Scientist: The target is a MerR HTH family regulatory protein from Lachnospiraceae: MEKKMTSGEIAEKTGVSQKALRLYDEKGLLKPVGYTEGNYRLYDNESLAVLEKIIALKHVGFTFKGYRD

The starting antibody Fv, numbered sequentially along each chain, is: VH: EVQLLESGPGLVKPSQTLSLTCTVSGGSISSKKYAWSWIRQHPGKGLEWIGYIFSRGKTYYNPSLKSRVAMSVDTSKNQFSLTLSSVTAADTAVYYCARLRLIDFAFDIWGQGTLVTVSS VL: DIQMTQSPSSLSASVGDRVTIACRASQSISSYLNWYQQKPGKAPKLLIYAASSLESGVPSRFSGSGSGTDFTLTISSVRPEDFATYFCQQSLGLTTTFGQGTKVDIK

Structure prediction before any mutation:
């Protein structure tokens, strides 16, 4: 059974704010894999890998452009 | 117009260190849009990613090679380099340098490749 | 470690045939998949990025599809210059892996 993380859990694990996670979702950089019954975002280990990549890219000065499709 | 060219010895003895340099022309190695990578291809086989380096020196390596690999960047010469220690015949391959595009992690520009043979 | 498995390992085709090549990831990689073409004695060339986006200068007869674990590269009508080996590459996180390759030969 694959373990899912809430926005709060993945934010604590990575140091990324929950506001940044919402922004990444809106821009298409990191989409949640599902939602709780209460409509809270869920993430998995694949989400964690992508988020760690986003963090590394920001640290080296890479600038993400907005993705509103 | 960006071009990458590998250079270094084509023959290395077992247990020695393989050293290669990639020279970047027509563009800056300091660009924040790219990282700089080494990829190898064993005779008659597929591609194996070795690692990539950012212009400020941060590295990420293939876990299977991490204990033997080091990469560096020299921005003044517009070059990046690879060392692979304690080589054996299993390290015989064509070594490519390649540019990693950070928006999608695709390798969009490749050098011509250089054959390195590990033999006594 | 994310393993990428291509099928078939090789195939033969006649000019004008539709060719499809599959790539399967050992876990979901969303659409973080790129495709390359390599001719003998040459470096690989990027064809497709983000599973389905055609790289500039690549002929429109090439297309990519899929997401999750199952991906396909299609050549709608193969040309003589398309006989080569094709590789997929996953780029989900900070590390990357290639498929073992699919050789496309002239029949």
């Amino acid at each position: 059974m694959e373990k899912k993380m809430t926005s709060g859990e993945i934010a604590e694990k990575t140091g990324v704010s929950q506001k940044a996670l919402r922004l990444y979702d809106e821009k298409g950089l990191l989409k949640p894999v599902g939602y709780t019954e209460g409509n809270y975002r869920l993430y998995d280990n694949e989400s964690l890998a992508v988020l760690e990549k986003i963090i590394a890219l920001k640290h080296v000065g890479f600038t993400f452009k907005g993705y509103r499709d | 117009e960006v071009q990458l060219l590998e250079s270094g010895p084509g023959l290395v003895k077992p247990s020695q260190t393989l050293s290669l340099t990639c020279t970047v022309s027509g563009g800056s190695i300091s660009s924040k849009k790219y990282a700089w990578s080494w990829i190898r291809q064993h005779p008659g086989k597929g591609l194996e990613w070795i690692g990539y380096i950012f212009s400020r020196g941060k590295t990420y390596y293939n876990p299977s090679l991490k204990s033997r690999v080091a990469m560096s960047v020299d921005t003044s010469k517009n070059q990046f380099s690879l060392t692979l220690s304690s080589v054996t015949a299993a390290d015989t391959a064509v070594y490519y340098c390649a540019r990693l595009r950070l928006i999608d992690f695709a390798f969009d520009i490749w050098g011509q490749g250089t054959l390195v043979t590990v033999s006594s | 470690d994310i393993q990428m498995t291509q099928s078939p390992s090789s195939l033969s085709a006649s000019v004008g045939d539709r060719v499809t090549i599959a790539c399967r990831a050992s876990q979901s990689i969303s659409s973080y998949l790129n495709w390359y073409q390599q001719k003998p004695g040459k470096a690989p060339k990027l064809l497709i990025y983000a599973a389905s986006s055609l790289e500039s200068g690549v002929p429109s007869r090439f297309s990519g599809s899929g997401s999750g674990t199952d991906f396909t590269l299609t050549i709608s009508s193969v040309r003589p210059e398309d006989f080569a080996t094709y590789f997929c590459q996953q780029s989900l996180g900070l590390t990357t892996t290639f498929g073992q390759g699919t050789k496309v030969d002239i029949k």

Colleague: None of these binders has been made or assayed, so structures and outcomes alike are predictions.

Scientist: The first trial is heavy-chain I103E, replacing a CDR-H3 isoleucine that rests against target Phe62 and Tyr67. What happens?

Colleague: It is favored by the calculation and becomes the incumbent, the design to beat. The glutamate only grazes target Phe62 and Lys65, so the contacts don't explain the gain.

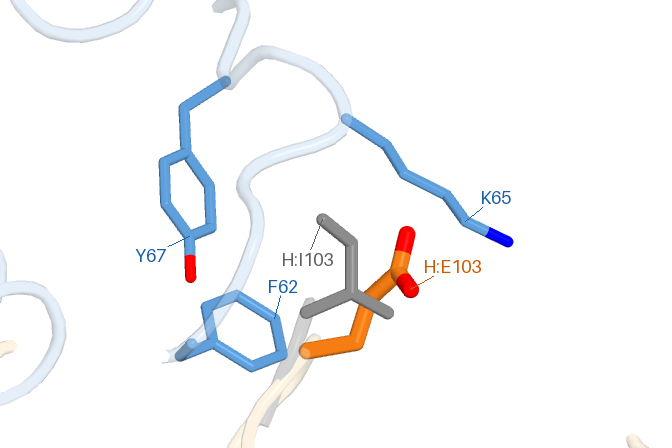
Heavy-chain I103E, old side chain gray and new orange, with target Phe62, Lys65 and Tyr67 in blue. Each close-up shows one of several predicted models, with close polar atoms joined by dashes; the description keeps to bonds found in a majority of the models.

Scientist: What about light-chain G93Y, where a CDR-L3 glycine brushes target Ala49 and Lys53?

Colleague: That is predicted to be very damaging. Tyrosine leans on Ala49 and heavy-chain Lys58 reaches target His59, but heavy-chain Phe54 leaves target Leu57. The added bulk may shift the antibody.

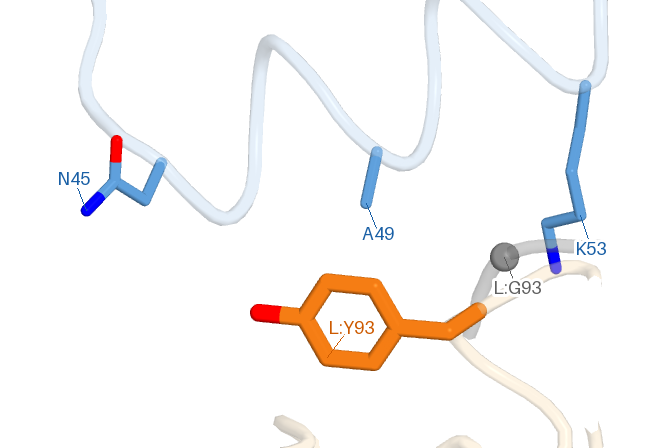
Light-chain G93Y beside target Ala49 and Lys53.

Scientist: Next come light-chain S30F and S91D. Ser30, in CDR-L1, skims target Glu46, while Ser91 makes a backbone hydrogen bond to target Lys53.

Colleague: The calculation strongly disfavors the pair. Phenylalanine covers target Val33, Glu46 and Ser47, and aspartate adds a salt bridge to Lys53, but contacts with target Gly61 and Glu52 disappear. Partly burying the aspartate may cost more than its bridge returns, though neither mutation is isolated.

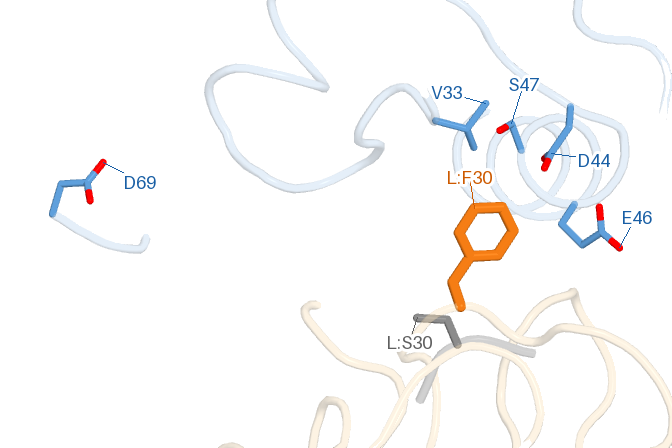
Light-chain S30F with target Val33, Glu46 and Ser47.

Scientist: Consider heavy-chain L102I and F105L with light-chain S28G and L94K. Between them, the heavy-chain originals cover target Lys53, Leu57 and Phe62. Light-chain Ser28 hydrogen-bonds to target Glu46, and light-chain Leu94 meets target Glu52, Lys53 and Ala56.

Colleague: These are expected to reduce affinity sharply. No reliable binding arrangement emerges, perhaps because several hydrophobic contacts are disturbed together.

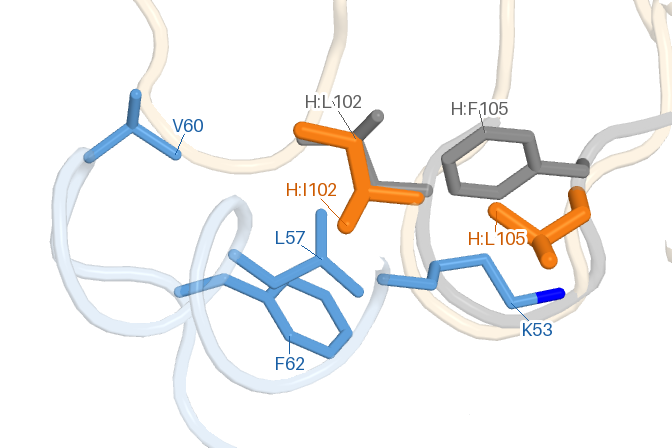
Heavy-chain L102I and F105L overlaid on the incumbent's pose, near target Leu57 and Phe62.

Scientist: And light-chain S28R with S91A, at the serines bonding to target Glu46 and Lys53?

Colleague: Predicted to be advantageous, this pair joins the incumbent. Arginine forms a salt bridge with Glu46, which also gains a backbone hydrogen bond from light-chain Ser30. Alanine keeps the backbone bond to Lys53, which needs no hydroxyl. Charge pairing plausibly helps, but the credit can't be divided.

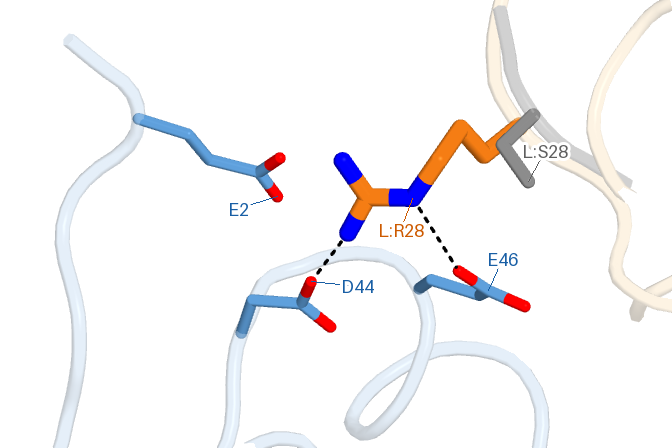
Light-chain S28R near target Asp44 and Glu46.

Scientist: This trial reverses those through light-chain R28S and A91S, adding light-chain Y32F and heavy-chain E103P. The tyrosine lies against target Val50, and the glutamate grazes target Phe62.

Colleague: The set is heavily disfavored by the calculation. Proline contacts target Phe62 and Tyr67, and the Val50 and Lys53 contacts survive. The Glu46 salt bridge gives way to a hydrogen bond, which may contribute.

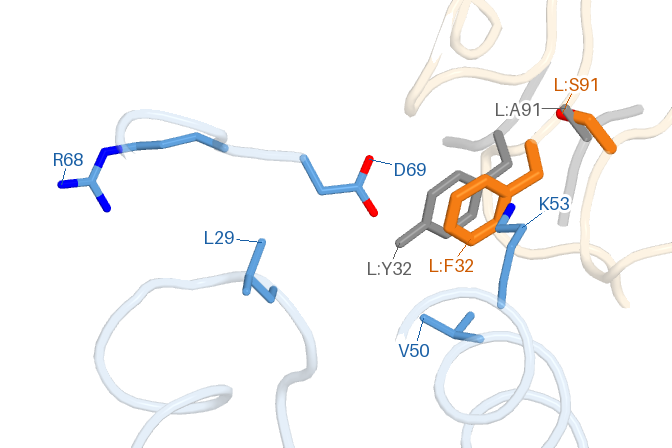
Light-chain Y32F and A91S with target Val50 and Lys53.

Scientist: How does light-chain G93S fare, at the glycine just touching target Ala49 and Lys53?

Colleague: It is expected to reduce affinity. Serine brushes Lys53, while heavy-chain Phe54 loses target Leu57 and light-chain Arg28 loses its salt bridge. Tyrosine is predicted to hurt more, suggesting that this spot needs glycine's smallness or flexibility.

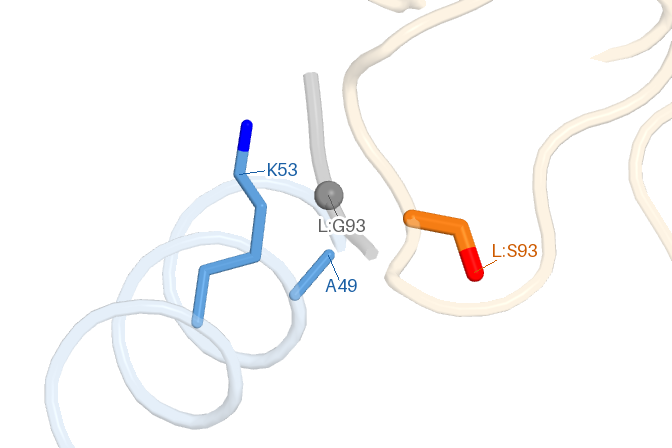
Light-chain G93S beside target Ala49 and Lys53.

Scientist: Now light-chain R28Y, I29Y, S30V and L94P. The first three originals contact target Glu46, the isoleucine only faintly, and the leucine sits against target Glu52, Lys53 and Ala56.

Colleague: They are predicted to be severely damaging, with no dependable pose. Losing polar bonds and leucine packing together is a possible cause.

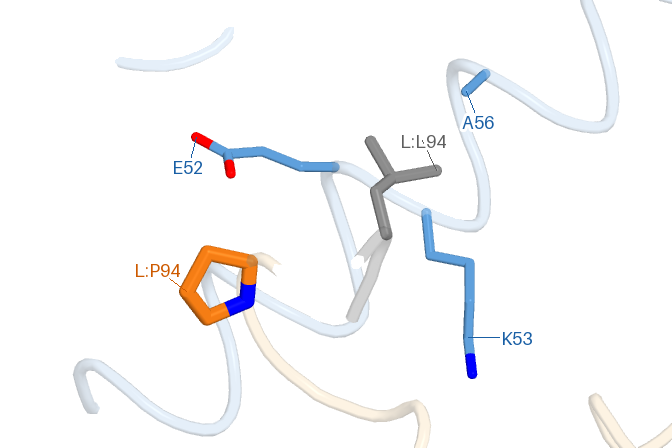
Light-chain L94P overlaid on the incumbent's pose, with target Glu52, Lys53 and Ala56.

Scientist: What of heavy-chain D104S and F105P with light-chain G93K and L94V? The aspartate has no stable contact, the other three flank target Lys53, and the phenylalanine also meets target Leu57.

Colleague: The calculation strongly disfavors them and cannot place the antibody confidently. Removing an aromatic ring and putting a positive charge near Lys53 could both hurt.

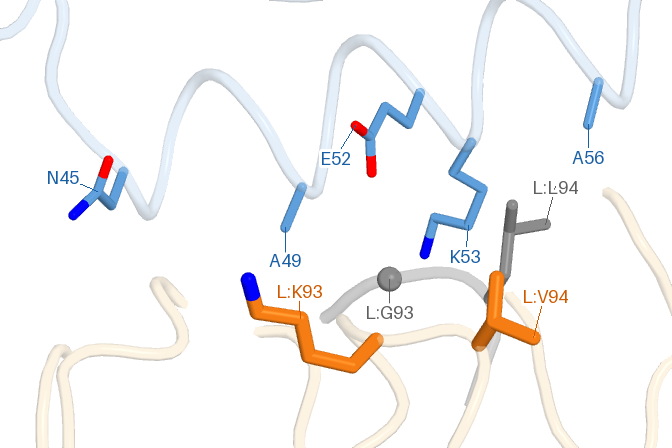
Light-chain L94V and G93K overlaid on the incumbent's pose, near target Ala49, Lys53 and Ala56.

Scientist: Take light-chain Q27R, S30W, E55Q and T96V. Only the serine steadily contacts the target, through its backbone bond to Glu46.

Colleague: This combination is expected to enhance affinity, and all four mutations carry forward. Arginine makes a salt bridge with Glu46, tryptophan spreads across target Val33, Glu46, Ser47 and Val50, and heavy-chain Glu103 settles against target Phe62. Glutamine and valine make no lasting contact, so the new charge and broad ring are the likelier contributors.

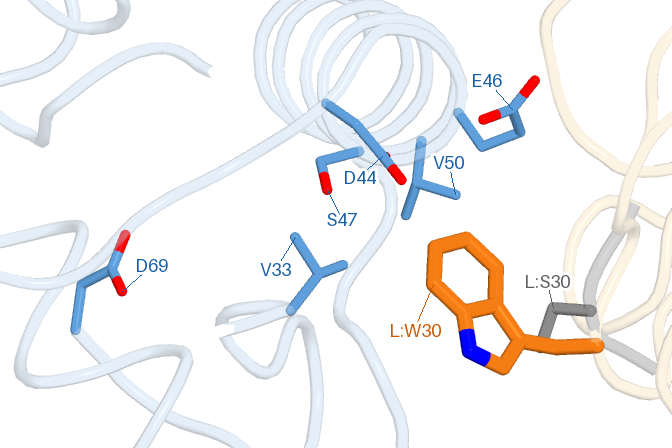
Light-chain S30W with target Val33, Glu46, Ser47 and Val50.

Scientist: Next are heavy-chain R56D, Y60L and F105Q with light-chain L92V. The arginine lacks steady contact, the tyrosine skims target Ala56, and the phenylalanine covers target Lys53 and Leu57. The leucine meets target Glu46, Ala49 and Val50, with a backbone bond to Lys53.

Colleague: A large loss of affinity is expected. No trustworthy pose remains, possibly because both chains surrender nonpolar surface facing the target's helix.

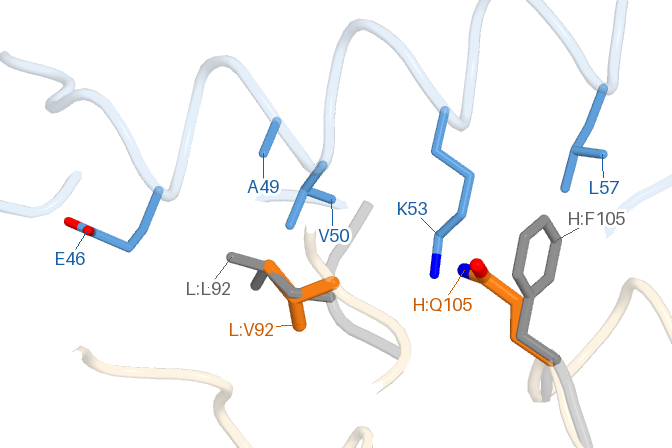
Light-chain L92V and heavy-chain F105Q overlaid on the incumbent's pose, near target Val50, Lys53 and Leu57.

Scientist: And heavy-chain K32Y, L102M and E103L with light-chain W30V? The lysine brushes target Val60, Gly61 and Phe62, the leucine and glutamate share Phe62, and the tryptophan covers the patch around target Val33.

Colleague: That is predicted to be highly damaging. Tyrosine meets Gly61, methionine retains target Leu57 and Phe62, and leucine adds target Tyr67. Valine holds no steady contact, making the missing tryptophan a suspect.

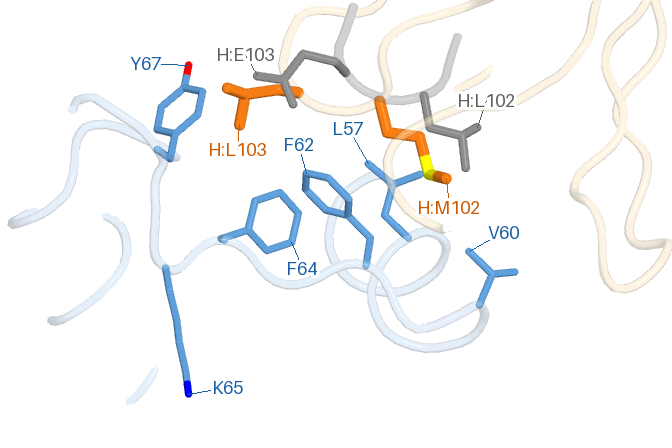
Heavy-chain E103L and L102M with target Leu57, Phe62 and Tyr67.

Scientist: Suppose heavy-chain K32F, at that lightly touching lysine, accompanies light-chain R28N, Y32D and L92Q. The arginine now pairs with target Asp44, while the tyrosine and leucine share target Val50.

Colleague: These are strongly disfavored by the calculation, and the pose is uncertain. Polar replacements probably suit Val50 poorly, and asparagine cannot form a salt bridge.

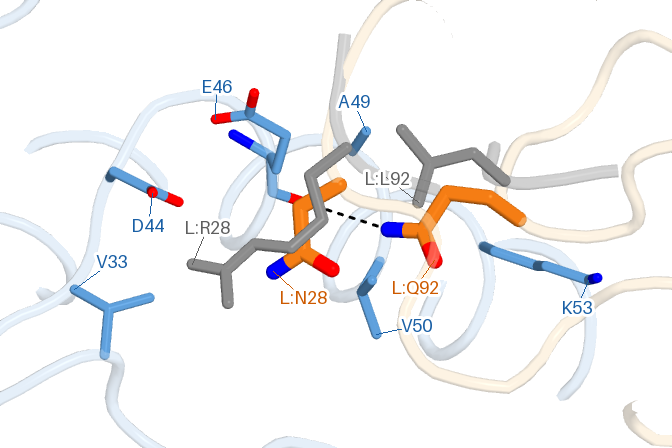
Light-chain L92Q and R28N with target Asp44, Val50 and Lys53.

Scientist: Another trial changes those light-chain contacts with target Asp44 and Val50 through R28S, Y32F and L92V, adding heavy-chain Y60M where tyrosine grazes target Ala56.

Colleague: Affinity is expected to fall steeply. Methionine makes no stable contact, the Asp44 bridge goes, and valine loses the backbone bond to target Lys53. Packing around Val50 also thins, so the losses probably accumulate.

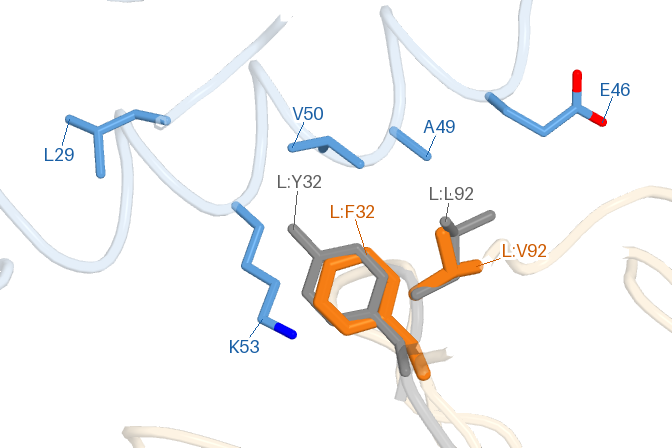
Light-chain L92V and Y32F around target Val50 and Lys53.

Scientist: What about light-chain R27F and L92F? Both originals contact target Glu46, and the leucine also holds target Ala49, Val50 and Lys53.

Colleague: The pair is predicted to be very damaging. Light-chain Phe27 merely brushes Glu46, while light-chain Phe92 keeps Glu46 and Val50. Gains at target Leu29 and Leu30 apparently cannot replace the lost salt bridge and Lys53 bond.

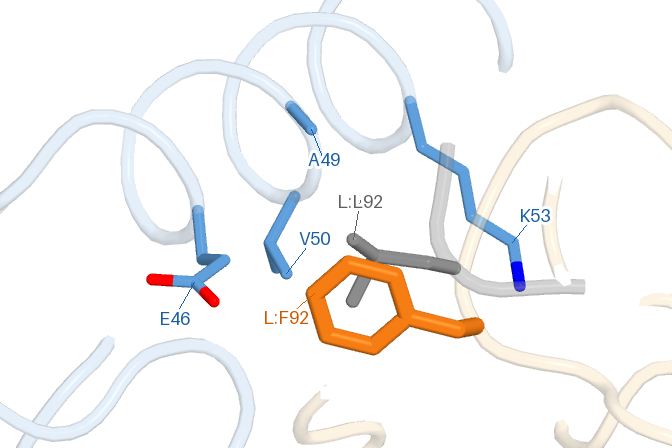
Light-chain L92F with target Glu46, Val50 and Lys53.

Scientist: And light-chain L92P alone, replacing that same leucine?

Colleague: It is predicted to be tolerated, with little change, so the incumbent stays. Proline loses the packing but keeps the backbone bond to target Lys53. Heavy-chain Glu103 gains target Phe64 and Lys65, and light-chain Arg28 gains target Val33. These may compensate, or the bond may matter more than the side chain.

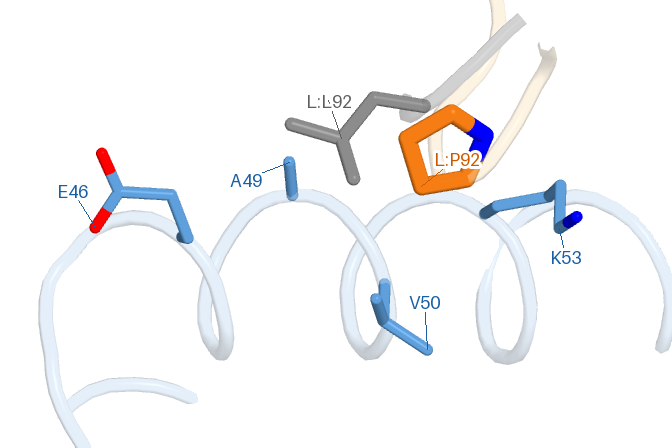
Light-chain L92P with target Ala49, Val50 and Lys53.

Scientist: Consider heavy-chain K32P and L102I, where both originals touch target Phe62, with light-chain R27N and L94I, at the contacts with target Glu46 and with Glu52, Lys53 and Ala56.

Colleague: The calculation disfavors this by a wide margin. Heavy-chain Ile102 keeps its contacts and proline skims Phe62, but asparagine trades the salt bridge for a hydrogen bond, and light-chain Ile94 retains only Lys53. Lost charge and altered branching may both matter.

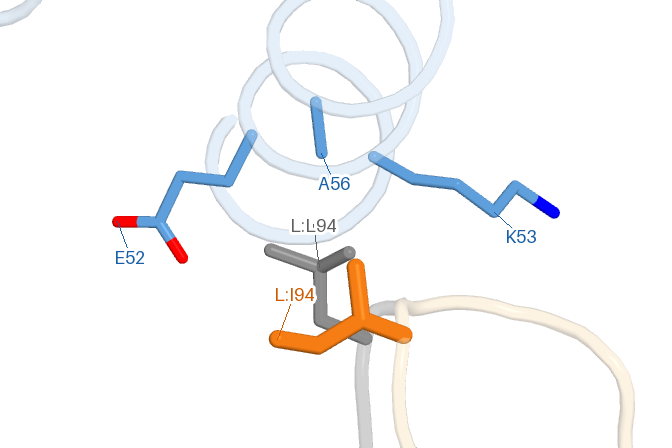
Light-chain L94I with target Glu52, Lys53 and Ala56.

Scientist: Which design is best overall?

Colleague: The incumbent, carrying heavy-chain I103E and light-chain Q27R, S28R, S30W, E55Q, S91A and T96V. It has a confidently modelled interface and is strongly favored over the start: VH: EVQLLESGPGLVKPSQTLSLTCTVSGGSISSKKYAWSWIRQHPGKGLEWIGYIFSRGKTYYNPSLKSRVAMSVDTSKNQFSLTLSSVTAADTAVYYCARLRLEDFAFDIWGQGTLVTVSS VL: DIQMTQSPSSLSASVGDRVTIACRASRRIWSYLNWYQQKPGKAPKLLIYAASSLQSGVPSRFSGSGSGTDFTLTISSVRPEDFATYFCQQALGLTVTFGQGTKVDIK

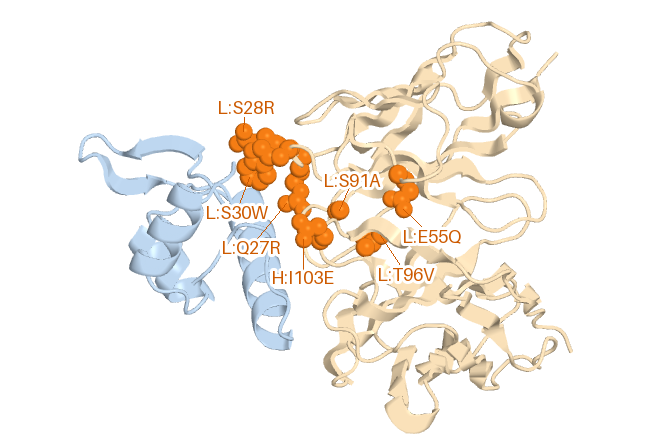
The final complex, target pale blue and binder pale orange, with mutated side chains as orange spheres.

Scientist: So what does this target want?

Colleague: The predictions favor hydrophobic cover for target Val50, Lys53, Leu57 and Phe62, supplied by heavy-chain Phe54, Leu102 and Phe105 and light-chain Trp30, Tyr32, Leu92 and Leu94. They favor arginines at light-chain 27 and 28 facing target Glu46 and Asp44, and backbone bonds to Lys53 from light-chain 91 and 92, with proline tolerated at 92. Glutamate is preferred to isoleucine at heavy-chain 103, for unclear reasons. They argue against enlarging light-chain Gly93 and, less certainly because those mutations come in groups, against removing the arginines or the aromatic contacts.